# Editing a minibinder against a PilZ domain-containing protein

The target is a PilZ domain-containing protein from an Acidobacteriota bacterium.

Target sequence: MRVTAGEKRETPRIQPFVASCHVVDGTRRYAAYLTDLSLAGARISCDAAPPQPEAWIVLEVRLGRPPSRVRLQAQVRWVGLGRGTHHFGVTFHLDQEGQRTLAAVLEEFHRRAAELA

Starting binder: QNYFILNLFEADSIKAMYISFIRFARKFIKEAKKSKGKRGRIRRFMLEELLYSVLNLIADLKEDDDGLSEEEKRDFLKALSEIKRAIKELLQ

Backbone model:
Amino acid sequence: MRVTAGEKRETPRIQPFVASCHVVDGTRRYAAYLTDLSLAGARISCDAAPPQPEAWIVLEVRLGRPPSRVRLQAQVRWVGLGRGTHHFGVTFHLDQEGQRTLAAVLEEFHRRAAELA
Amino acid sequence: QNYFILNLFEADSIKAMYISFIRFARKFIKEAKKSKGKRGRIRRFMLEELLYSVLNLIADLKEDDDGLSEEEKRDFLKALSEIKRAIKELLQ
């Protein structure tokens, strides 16, 4: 995916090179990776059985420079089954600290990317 | 030209994701060593984002719940550590 310079929306999206993460889904915790990330939500790929639509999960991902683990509360909005890996999309429901942390990471990335345009 | 972050998300498994990332990073480092001074800001931006990804992946490999064998973890950690060192040399 790409970063769009001059974006006017409030919730810009990025696709990092790789953002591995962990999904906490009830009593299960399993490895996954992000395929899309914004202030509003993320797209996640996993080998484990994906959560059910509307389920509440916690996404554990390392963000920032240097990376540090953050926990992002999220609700599953859709699930897609694939060959060997599965995909699902979530919307975030963050407290103020989580919102601030994620916003700072995304703003820094967009600032640096905009300098290349 | 739109700037793209390389999308490695289309891998068929967590294992395939590591394999694809390592392959890409090695290729990128090889090309970065050959193109001295050219597109320096873009090259540096890409190396920094690549380093971020390497650090993230190293941290996650040290956890026990990723479904990889111990041999796979050791192989990936070795490769990622070598990539990390190479990126840091290019950024200094």
């Amino acid at each position: 995916m790409r970063v769009t310079a001059g974006e006017k929306r409030e919730t810009p999206r990025i696709q990092p090179f790789v953002a591995s993460c962990h999904v906490v889904d009830g009593t299960r915790r399993y490895a996954a990776y992000l395929t899309d990330l914004s202030l509003a939500g993320a797209r996640i790929s996993c080998d484990a059985a994906p959560p059910q639509p509307e389920a509440w999960i916690v996404l554990e991902v390392r963000l920032g420079r240097p990376p540090s683990r953050v926990r992002l509360q999220a609700q599953v909005r859709w699930v897609g089954l694939g060959r060997g890996t599965h995909h699902f999309g979530v919307t975030f429901h963050l407290d103020q600290e989580g919102q601030r942390t994620l916003a700072a990471v995304l703003e820094e990335f967009h600032r640096r990317a905009a300098e290349l345009a | 030209q739109n700037y793209f972050i390389l999308n490695l998300f289309e891998a068929d498994s967590i294992k395939a994701m590591y394999i694809s990332f390592i392959r890409f990073a090695r290729k990128f480092i090889k090309e970065a060593k050959k193109s001295k001074g050219k597109r320096g800001r873009i090259r540096r931006f890409m190396l920094e984002e690549l380093l971020y990804s390497v650090l993230n992946l190293i941290a996650d490999l040290k956890e026990d719940d990723d479904g990889l064998s111990e041999e796979e973890k050791r192989d990936f950690l070795k490769a990622l550590s070598e990539i990390k060192r190479a990126i840091k040399e290019l950024l200094q």

All structures and binding effects here are model predictions, and experiments might show something different.

## F45K+E49Q

F45K+E49Q underperforms the starting design by a wide margin in silico. On the binder's third helix, F45 lies against target F109, R112, A113 and L116, while E49 pairs with target R65 and R112. The mutant cannot be placed reliably, plausibly because it puts a positive charge on a largely hydrophobic patch and removes an acid beside two arginines.

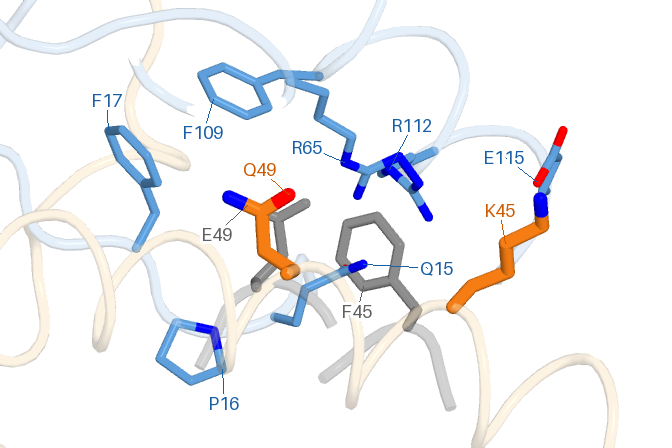
F45K+E49Q near target F17, R65, F109 and R112, with old side chains gray, new ones orange and target residues blue. Dashes in these pictures mark polar contacts in a single prediction; only those that persist from model to model count as bonds in the text.

## S53F+N56E

S53F+N56E also underperforms badly in silico. Binder S53 hydrogen-bonds to the backbone of target V18, and N56 rests against target R62. The mutant's placement is uncertain. Phenylalanine loses the hydroxyl and may be too bulky here, though the glutamate could share the blame.

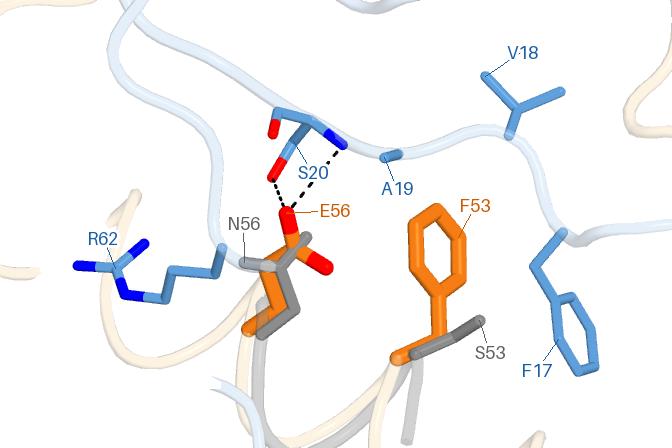
S53F+N56E beside target V18, S20 and R62.

## E48A+E63R

In silico, E48A+E63R heavily underperforms the working design. Binder E48 forms a salt bridge with target R112, and E63, in the loop after the third helix, reaches target R29, R62 and R69. No dependable complex emerges, probably because both acids go and an arginine now faces three others.

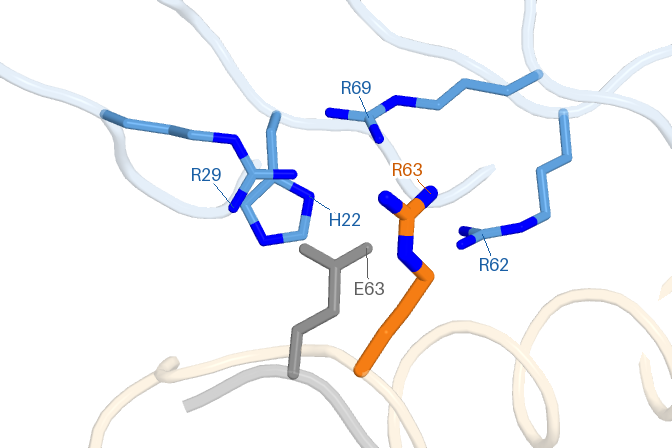
E63R among target H22, R29, R62 and R69.

## N7Q+M17I

N7Q+M17I underperforms in silico. Binder N7 only grazes target Q15, and glutamine finds no lasting partner. On the second helix, M17 covers target V18 and Y33, whereas the shorter, branched isoleucine reaches only Y33. The binder shifts, gaining some contacts but losing the salt bridge from its E10 to target R43, so the cost may extend beyond the edited positions.

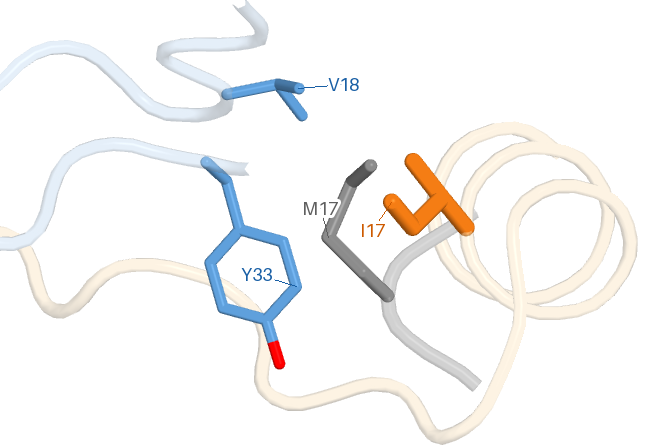
M17I beside target V18 and Y33.

## E48R+E63R

E48R+E63R underperforms severely in silico. Two binder acids that paired with target arginines become arginines themselves, and the binding mode is left unresolved. Charge repulsion is the natural reading, but since this and the earlier E48A mutant both carry E63R, neither reveals how much position 48 matters.

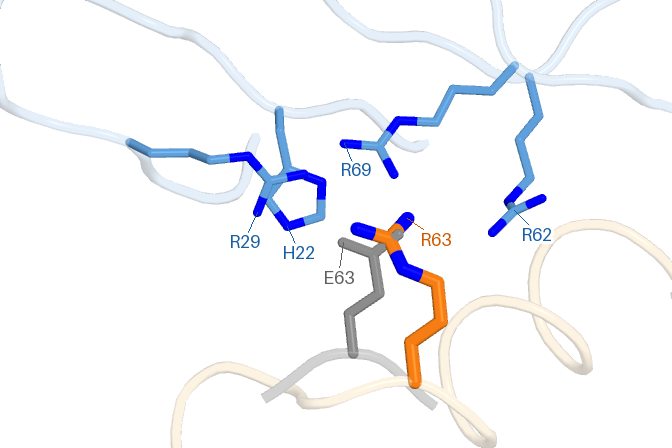
E63R facing target R29, R62 and R69, with H22 nearby.

## F4A+L55M

F4A+L55M performs on a par with the working design in silico. Binder F4 has no persistent partner, while alanine there touches target F109. L55's marginal contact with target P67 disappears with methionine. These look like peripheral changes, and the starting sequence remains the working design.

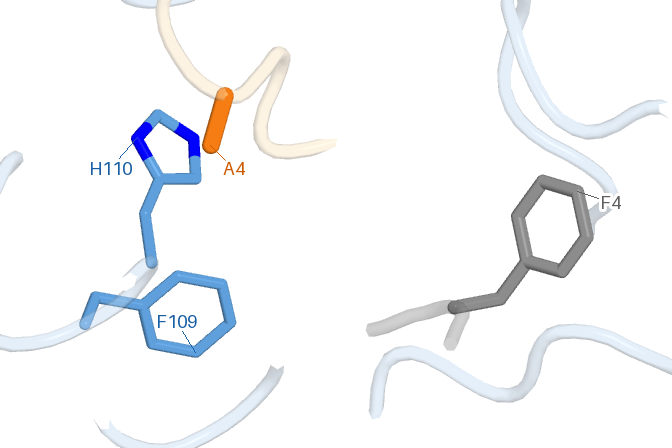
F4A near target F109 and H110, with the old binder laid onto the new pose.

## I5A+S13A

With I5A+S13A, the binder underperforms sharply in silico. I5, on its first helix, leans on target Q15, and loop residue S13 merely brushes target Y33, D47 and T85. Such modest contacts hardly explain why the mutant cannot be placed with confidence; an effect on the binder's own fold is possible.

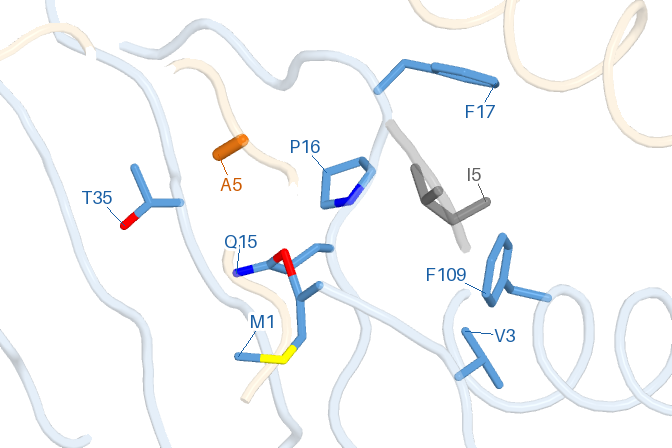
I5A near target Q15, P16 and F17, with the mutant laid onto the earlier design's pose.

## I14L+Y52N

I14L+Y52N outperforms the working design in silico. On the second helix, leucine keeps the hydrogen bond from the binder's backbone to target D47, but trades isoleucine's contacts with target A32, Y33 and D47 for A31. On the third, Y52 lay against target R65 and P67; asparagine keeps P67 and hydrogen-bonds to the backbone of target G64. A small amide may suit that loop's exposed backbone, though either edit could account for the gain. Both are carried forward.

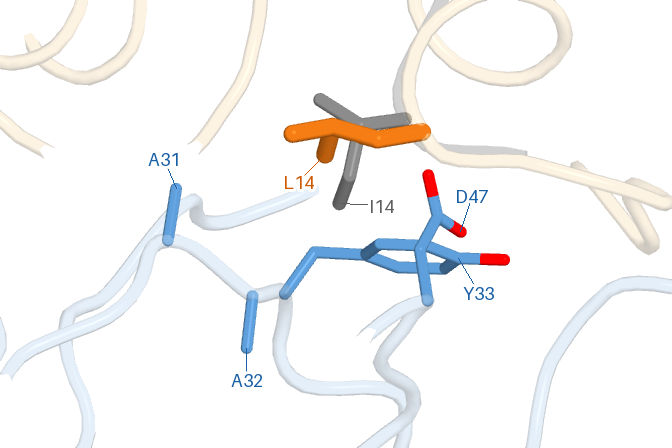
I14L beside target A31, A32, Y33 and D47.

## N52Q+E63K

N52Q+E63K greatly underperforms the new working design in silico. Glutamine lengthens the binder side chain that reached target G64, while lysine reverses the charge facing target R29, R62 and R69. The model settles on no reliable arrangement. Every mutant with a base at 63 has fared this way, which points to repulsion, although each carries a second edit.

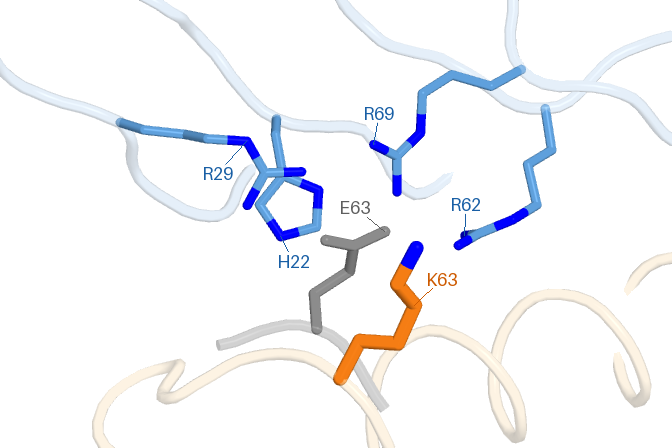
E63K among target H22, R29, R62 and R69.

## R41K+D65N

R41K+D65N makes little difference in silico and is not kept. Binder residue 41 skims target L116 with either side chain. D65 hydrogen-bonds to target H22, whereas asparagine only brushes target A31. That bond seems dispensable here, perhaps offset by a new one from the backbone of binder D12 to target T85.

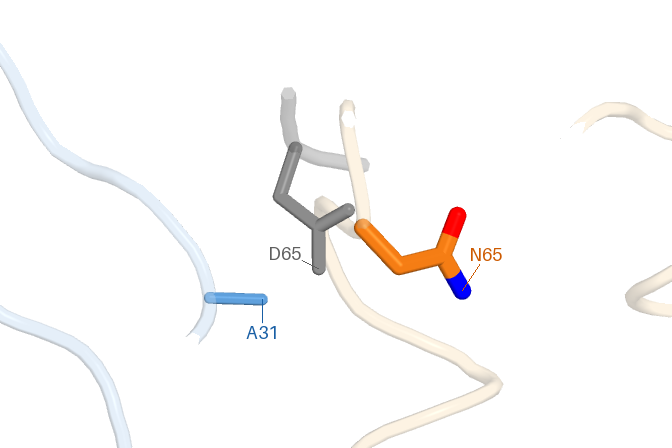
D65N near target A31, with the old binder laid onto the new pose.

## F4L+N7D

In silico, F4L+N7D roughly matches the working design, which stays unchanged. Binder position 4 holds no lasting contact before or after, and aspartate gives up N7's contact with target T35. The salt bridge from binder E48 to target R65 also goes, without evident cost.

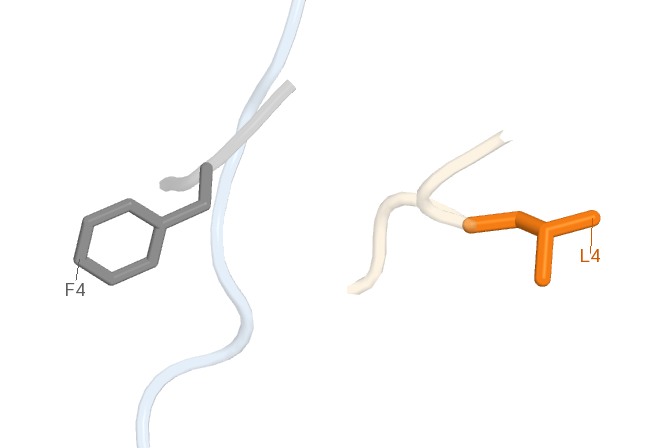
F4L, with the old binder laid onto the new pose and no target residue close enough to draw.

## E48D+L50V

E48D+L50V comes out about level in silico and is set aside. The shorter acid at binder position 48 keeps its salt bridge to target R112 but loses R65, and valine nearly loses L50's contact with target F17. As in the previous mutant, the link from 48 to R65 appears expendable.

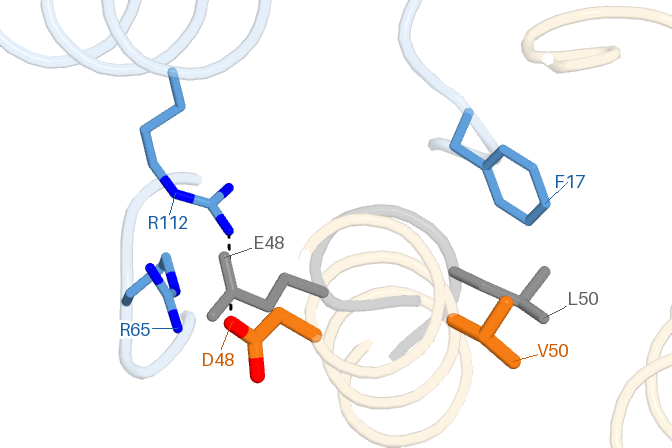
E48D+L50V near target F17, R65 and R112.

## I5W+M17F

I5W+M17F outperforms the working design in silico. Binder I5 touched target Q15, whereas tryptophan lies against target F17. At binder position 17, phenylalanine keeps methionine's contact with target Y33. Both edits bring an aromatic ring to an aromatic partner, which may bury more hydrophobic surface, but their contributions cannot be separated. Elsewhere, binder N56 and D66 gain contacts with target R62 and Y30, respectively, while S53 loses its bond to target V18. This mutant becomes the working design.

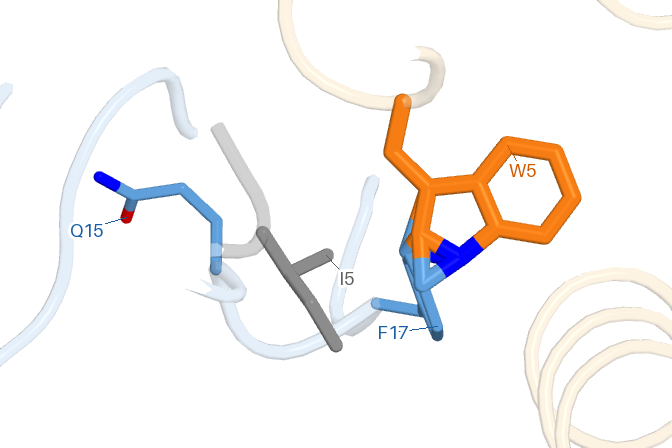
I5W near target Q15 and F17, with the old binder laid onto the new pose.

## R41K+L57N

R41K+L57N underperforms in silico. Binder L57 sits against target S20, and asparagine instead hydrogen-bonds to that serine's side chain and backbone. However, binder L14 loses its contact with target A31, and D66 its backbone hydrogen bond to the same residue. The new bonds may not repay the cost of burying a polar group. R41K is the less likely cause, being peripheral and part of an earlier neutral pair.

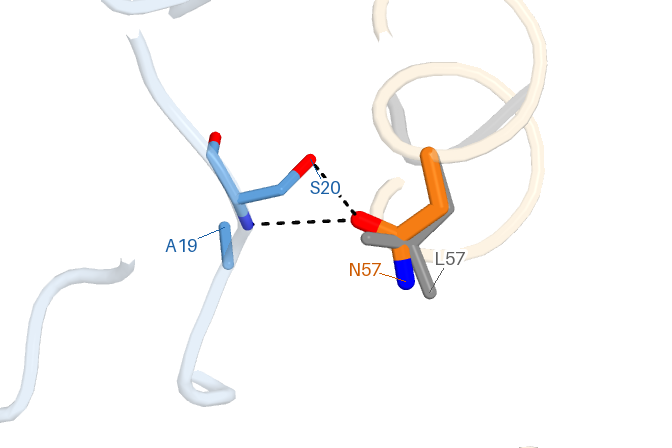
L57N beside target A19 and S20.

## D60V+D65G

D60V+D65G underperforms by a large margin in silico. Binder D60, on the third helix, hydrogen-bonds to target S20 and the C21 backbone, touches H22 and forms a salt bridge with R62. Valine retains only a nonpolar contact with S20, and glycine removes D65's hold on target H22. Binder E63 also ends up near target E60, a like charge. The polar network here seems to unravel.

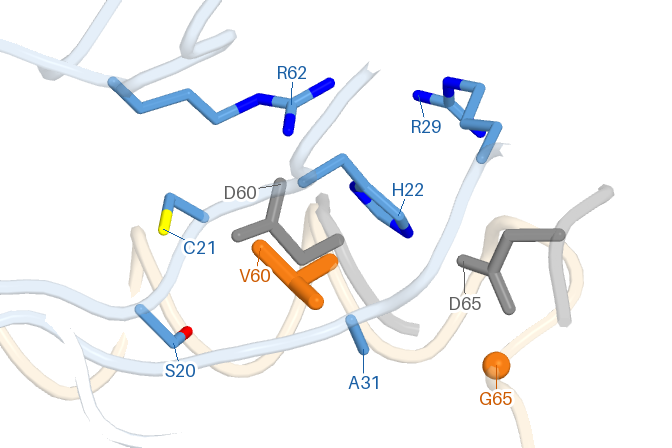
D60V+D65G near target S20, C21, H22 and R62.

## R41K+D60V

R41K+D60V underperforms in silico too, though less severely. Lysine again just skims target L116. Valine touches target S20 and H22 but cannot supply aspartate's hydrogen bonds or salt bridge, and binder W5 loses target F17. D60V is the likely cause, and the milder drop suggests that D65G added to the previous mutant's loss.

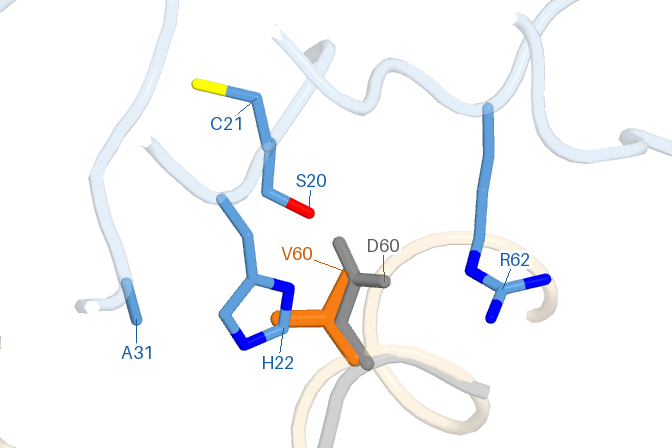
D60V beside target S20, C21, H22 and R62.

## The final design

The best design carries I5W+I14L+M17F+Y52N. It far outperforms the starting binder in silico, and its interface is predicted with confidence.

Final binder: QNYFWLNLFEADSLKAFYISFIRFARKFIKEAKKSKGKRGRIRRFMLEELLNSVLNLIADLKEDDDGLSEEEKRDFLKALSEIKRAIKELLQ

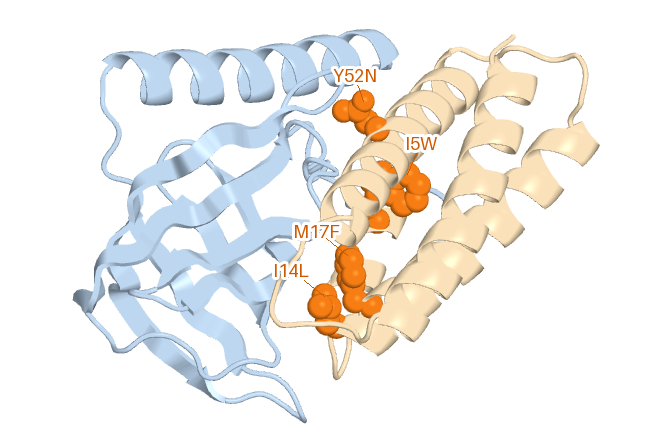
The final complex, with the target pale blue, the binder pale orange and side chains that differ from the start as orange spheres.

## What this target wants

The predictions favor acids facing the target's arginines: binder E63 against R29, R62 and R69, D60 against R62 and the S20–H22 strand, and E48 and E49 near R65 and R112. Aspartate appears to serve at 48 as well.

They also favor hydrophobic side chains: binder F45 against the target helix bearing F109 and L116, W5 against target F17, binder F17 against target Y33, L14 against target A31 and A32, and L57 against target S20. A small amide at binder position 52 appears to suit the backbone of target G64. Binder positions 4, 41 and 55 look more forgiving.

The predictions disfavor a base at 63, valine at 60 and asparagine at 57, and more tentatively lysine at 45, bulk at 53 and alanine at 5. Because the edits came in pairs, each single-position preference remains an inference.